The target is fatty acid-binding protein type 3 from the liver fluke Fasciola hepatica. The site is a mostly helical patch of hydrophobic and charged side chains, with a loop alongside.

Target sequence: MANFVGSWKLEQSENMDAVLQKLGINVIKRKLITSSKPEITFTLEGNKMTMKTVSALKTTVISFTFGEEFKEETADGRTVMTTFTKDSDSKISQVQKCPENTTHVVREVTGGKMIATVTVGDVKAVNNYHKV

The starting design, a 72-residue minibinder: DEEERRIFEEIVRLEEIEDEEFREMVKAFIEAFRKRDYYFASLLIPAMAKEAKTEKERRIVEEFRKLVEKAQ

In silico complex, binder last:
């Protein structure tokens, strides 16, 4: 988990508009989200991880314990039930569920880079972050 | 205000914008600007610039950029 602690800036995004479209996010929000390069900050306090995402559109803050489901209000405007799972010291998985769809986000840290892979059904986006 | 009317009524002809997504962004800009939400209107400018493909679309983005700069 310590490998995630710190701040990460979006460097490159691939196919995120298609994922947002699959999620039913309106065109205006999709274009605002995909034109932004957010910064994500992870902090760890005891067994709780806090993930802060700062973008031009919105700042979101979520705090969670791995394996425990919680209600998340996403930057794109969805209300979902979310569980984070620790896959390894360098890999975490997030599942966001609502009646209409399920979103999987796998984040993996390697060599000062974090790759976030977002999947909805058969649509996949890849977001590359670098540590700042 | 007269510059705003000219741009929205004479330069921007929504029915002539073929790209549905660009047209929706143009509508969103006009709505935000008329409500005096200049910050939200300004956020749309980079997104519209990225999507603009024709000379007309690029002209619209430039006129919108000028409007926002003048309003702030």

The target's helices present Asp17, Val27, Ile28, Arg30, Lys31, Leu32, Thr34 and Ser35, and its loop adds Ala56 and Leu57. The binder faces this site with its second and third helices. All structures and binding outcomes here, however plausible, are computed and not measured.

Each round alters the current lead, the best design so far. Residues belong to the binder unless marked as the target's.

## Round 1: E21D/F40L/K53N

What's the verdict on E21D/F40L/K53N? Unfavourable, with weaker predicted binding than the starting design. Originally, Glu21 in helix 2 forms salt bridges with target Arg30 and Lys31, Phe40 in helix 3 rests against target Leu32, and the loop residue Lys53 makes no lasting contact. The variant cannot be placed reliably on the target. Aspartate may be too short for those bridges, but the three changes cannot be separated.

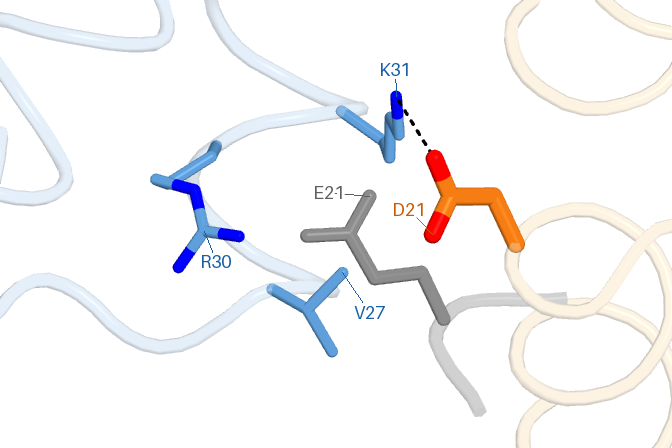
E21D beside target Val27, Arg30 and Lys31, with the old side chain gray, the new one orange and target residues blue. Here and below, any dashes link polar atoms that lie close in one sampled model; only those that persist from model to model count as bonds in the text.

## Round 2: F40L/E51A

In which direction does F40L/E51A push binding? Sharply downward, the prediction says. Glu51 in helix 3 pairs with target Lys31, which alanine cannot do, and leucine offers target Leu32 less surface than phenylalanine. Either loss could contribute, and no dependable bound structure emerges.

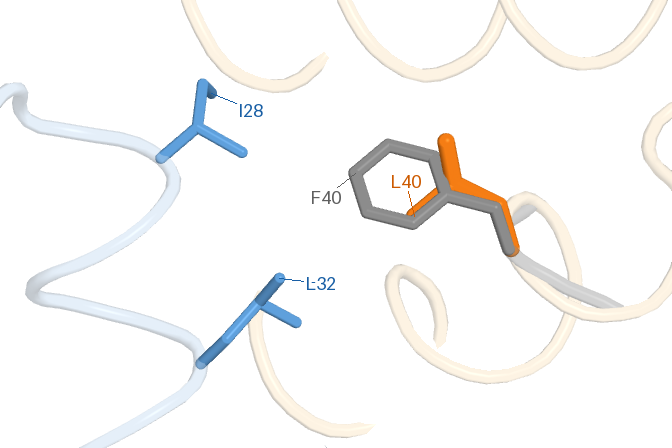
F40L near target Ile28 and Leu32, overlaid on the earlier design's pose.

## Round 3: A28W

How does the A28W variant bind compared with the current lead? It is predicted to bind far more weakly. Ala28 in helix 2 sits against target Ile28, whereas the variant's placement is uncertain. Tryptophan probably overfills a space suited to a methyl group.

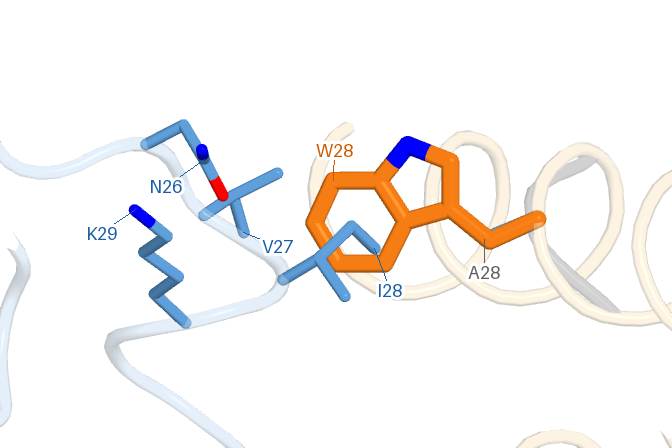
A28W superimposed on the earlier pose, with target Asn26, Val27, Ile28 and Lys29.

## Round 4: E21D/K35E/E51H

Is E21D/K35E/E51H favourable or unfavourable for binding? Strongly unfavourable, as modelled, with no convincing complex. Lys35 in helix 2 has no stable target contact, but Glu21 and Glu51 both pair with target Lys31. Disturbing both partners of that lysine is a plausible cause.

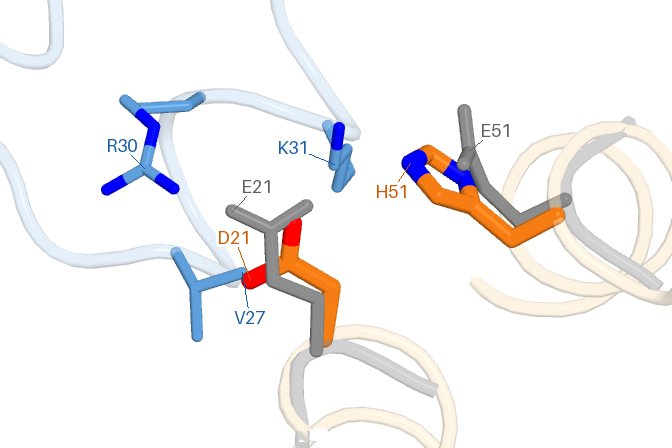
E21D/E51H on the earlier pose, near target Val27, Arg30 and Lys31.

## Round 5: M25L

Is M25L affinity-enhancing, affinity-reducing or affinity-neutral? Affinity-enhancing, by a large predicted margin. In helix 2, Leu25 lies against target Ile28 and Lys31 just as methionine does, so the contacts alone don't explain the gain. Branched, less flexible leucine may fit more snugly. This variant becomes the current lead.

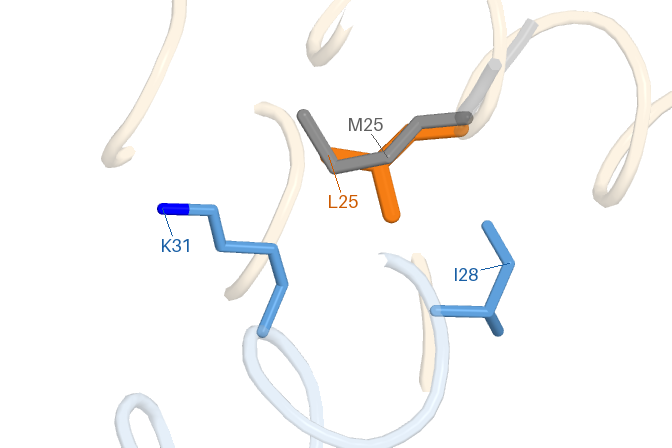
M25L with target Ile28 and Lys31.

## Round 6: E24M

Does E24M reduce binding to the target? Yes, predicted binding falls steeply. Glu24 in helix 2 leans on target Val27, and with methionine no trustworthy arrangement appears. A hydrophobic neighbour might seem to invite methionine, but glutamate's charge may suit this positively charged region better.

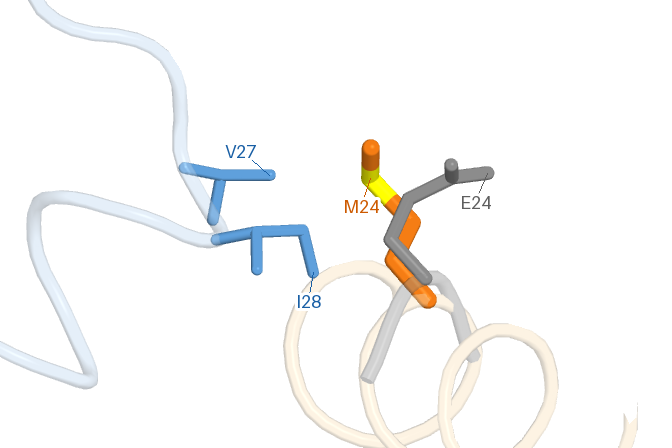
E24M beside target Val27 and Ile28.

## Round 7: E24Y/L43R/E51R

What's the verdict on E24Y/L43R/E51R? Unfavourable, with much weaker computed binding and an unresolved placement. In the current lead, Glu24 touches target Val27, Leu43 in helix 3 meets target Ala56, and Glu51 pairs with target Lys31. Removing two acids and adding two arginines may create repulsion at this basic site.

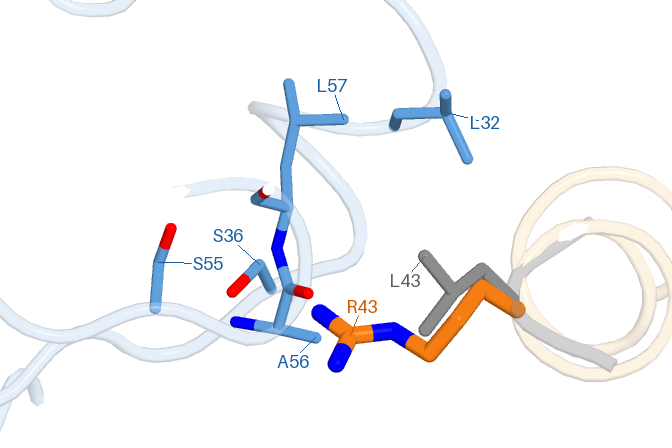
L43R overlaid on the earlier pose, near target Leu32, Ala56 and Leu57.

## Round 8: Y39R/E51N

In which direction does Y39R/E51N push binding? Upward, according to the prediction. Tyr39 in helix 3 hydrogen-bonds to the backbone of target Ala56, while Arg39 finds no steady partner. Asn51 stays against target Lys31, replacing the salt bridge with a hydrogen bond. These contacts don't explain the gain, though they suggest that this bridge is dispensable. Both changes are carried forward.

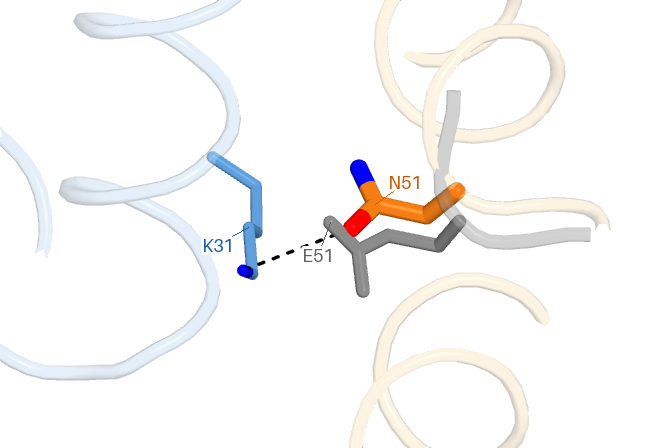
E51N next to target Lys31.

## Round 9: M48L/K50H/N51D

How does the M48L/K50H/N51D variant bind compared with the current lead? More weakly, as computed, so these helix 3 changes are dropped. Position 48 has no lasting target contact either way. His50 still touches target Ser35 but loses lysine's hydrogen bond to the backbone of target Thr34. Asp51 restores a salt bridge to target Lys31, a reminder that adding a charge pair need not improve a design.

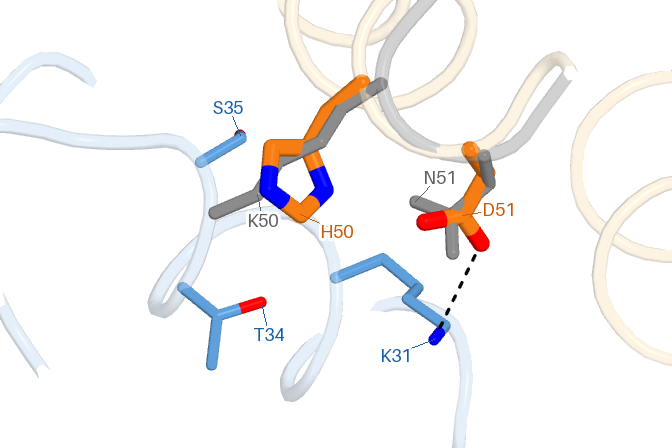
K50H/N51D with target Lys31, Thr34 and Ser35.

## Round 10: L43M/L44W

Is L43M/L44W favourable or unfavourable? Very unfavourable for predicted binding. These helix 3 leucines cover target Ala56 and Leu32 respectively, and the variant has no well-defined bound position. Tryptophan may crowd target Leu32, although the methionine could also contribute.

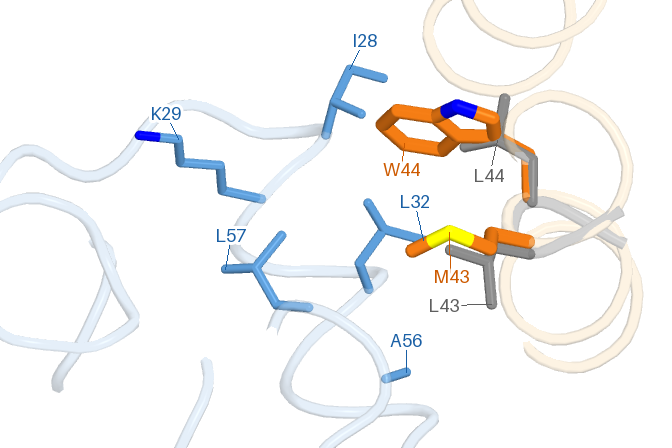
L43M/L44W on the earlier pose, with target Ile28, Leu32, Ala56 and Leu57.

## Round 11: E21Y/L25Y

Does E21Y/L25Y count as affinity-enhancing, affinity-reducing or affinity-neutral? Strongly affinity-reducing in the prediction, with no reliable complex. Tyrosine cannot reproduce Glu21's salt bridges to target Arg30 and Lys31, and a second ring may not fit where Leu25 meets target Ile28 and Lys31.

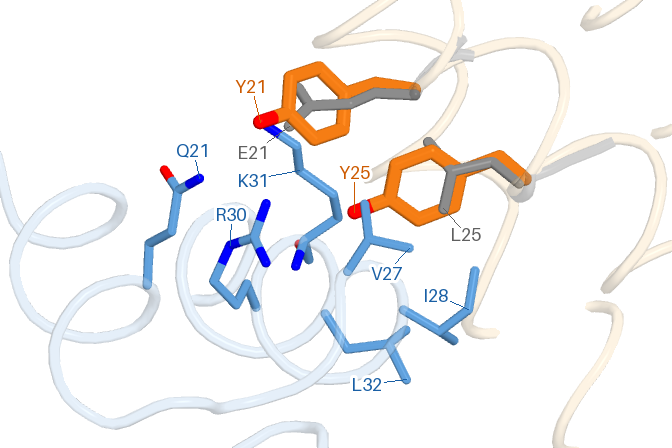
E21Y/L25Y superimposed on the earlier pose, near target Val27, Ile28, Arg30 and Lys31.

## Round 12: F40L/P46V

Does F40L/P46V reduce binding? No, it is predicted to increase it, and both changes are kept. Leu40 only grazes target Leu32, where phenylalanine makes fuller contact, and position 46 just brushes target Ser35 before and after. Elsewhere, Arg39 gains a hydrogen bond to the backbone of target Ala56, and Leu43 reaches target Leu57.

Proline disrupts helical hydrogen bonding, so replacing it may let helix 3 settle against the target loop. Neither change is tested alone, however, and F40L also appears in two losing variants.

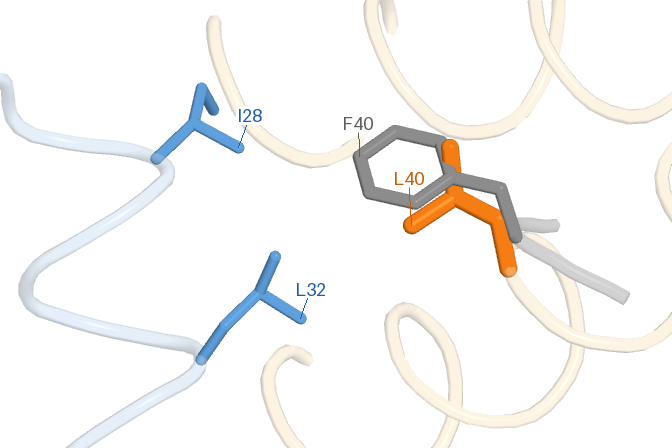
F40L beside target Ile28 and Leu32.

## Round 13: E21M

What's the verdict on E21M? Unfavourable: modelled binding is far weaker, and the binder's placement becomes uncertain. Methionine could in principle mimic Glu21's packing against target Val27 and Lys31 while removing a like charge near target Asp17. The result therefore suggests that the salt bridges to target Arg30 and Lys31 outweigh that repulsion.

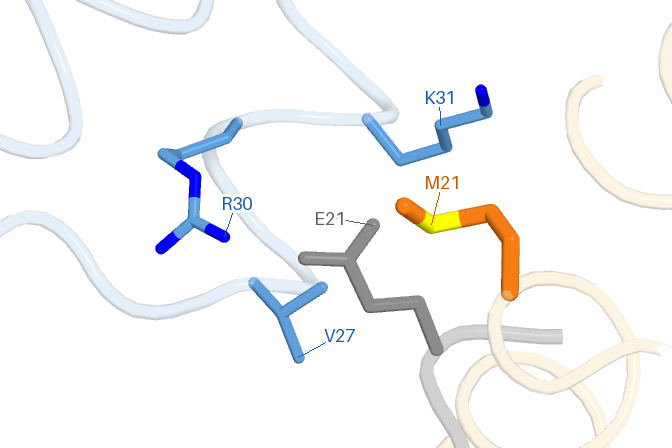
E21M with target Val27, Arg30 and Lys31.

## Round 14: E21N/L44I/A47W

Which way does E21N/L44I/A47W push binding? Far downward in the prediction, leaving no credible bound structure. Asparagine removes Glu21's charge, isoleucine reshapes the side chain facing target Leu32, and tryptophan adds bulk where Ala47 in helix 3 meets target Lys31. Any of these could hurt.

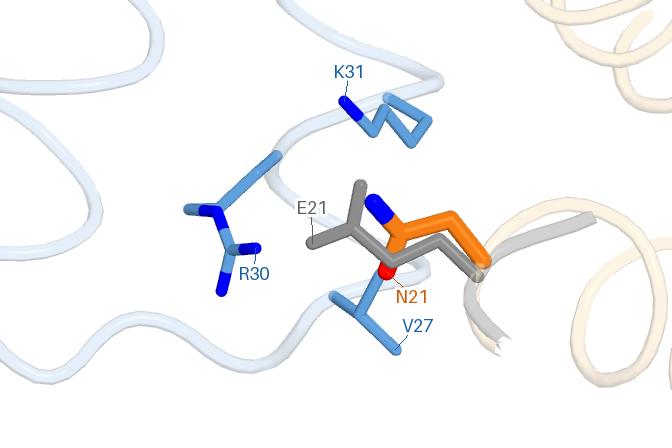
E21N overlaid on the earlier pose, beside target Val27, Arg30 and Lys31.

## Round 15: E24Y/L44M

How does the E24Y/L44M variant compare with the current lead? It is expected to bind much more weakly. Glu24 and Leu44 contact target Val27 and Leu32 respectively, but their replacements cannot be positioned with confidence. Lost negative charge would fit the other results at position 24, while methionine may match target Leu32 less well.

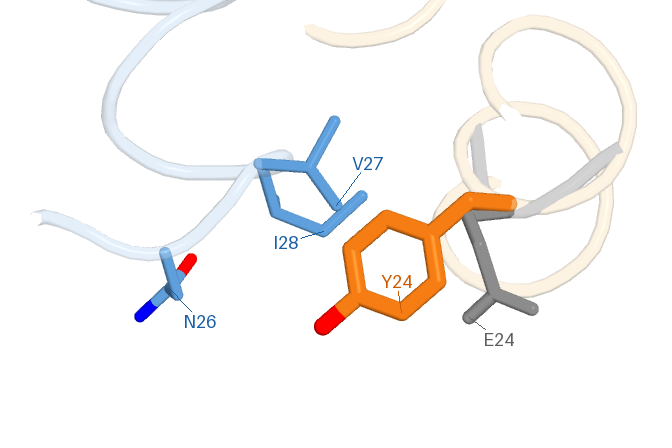
E24Y on the earlier pose, with target Asn26, Val27 and Ile28.

## Round 16: D1S/E4Y/K50H

Is D1S/E4Y/K50H favourable or unfavourable? Favourable for predicted binding, and all three changes stay. Position 1 in the terminal loop and position 4 in helix 1 make no steady target contact before or after. His50 remains against target Ser35, but the hydrogen bonds from Lys50 to the target Thr34 backbone and from Asn51 to target Lys31 disappear. The contacts leave this gain unexplained.

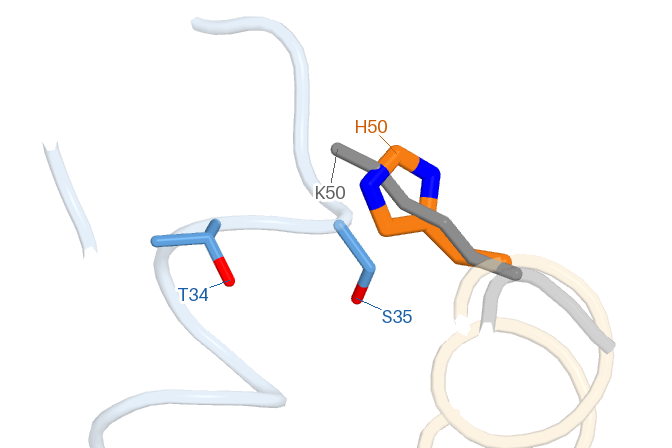
K50H near target Thr34 and Ser35.

## The resulting design

The round 16 variant is the best overall, carrying D1S/E4Y/M25L/Y39R/F40L/P46V/K50H/E51N. Its interface is confidently modelled, and its predicted binding is far better than the starting design's.

Final sequence: SEEYRRIFEEIVRLEEIEDEEFRELVKAFIEAFRKRDYRLASLLIVAMAHNAKTEKERRIVEEFRKLVEKAQ

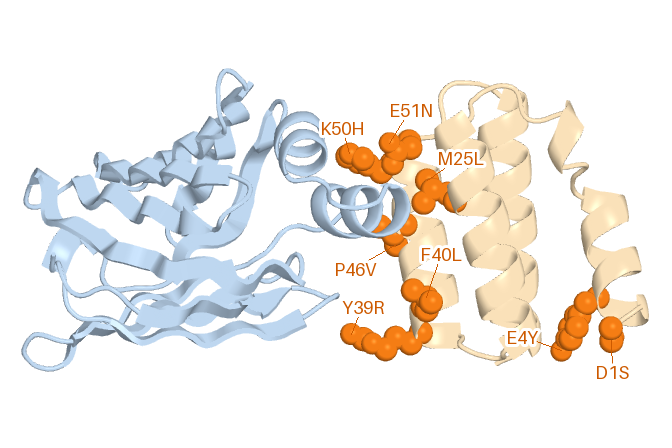
The final complex, with the target pale blue, the binder pale orange and side chains that differ from the start as orange spheres.

What does this target want from a binder? On helix 2, the predictions favour glutamate at 21 to pair with target Arg30 and Lys31, glutamate at 24 beside target Val27, and leucine at 25 and a small alanine at 28 against target Ile28. Single changes support each of these preferences.

On helix 3, the evidence comes from combined changes and is less certain. The predictions favour leucines at 43 and 44 for target Ala56, Leu57 and Leu32, and alanine at 47 against target Lys31 and Leu32. Arg39 reaches the target loop's backbone, while the polar His50 and Asn51 meet target Ser35 and Lys31.

The computed results argue against removing the negative charges at 21 and 24 or putting a bulky aromatic at 28. More tentatively, they also discourage large rings at 25, 44 and 47 and arginines at 43 and 51.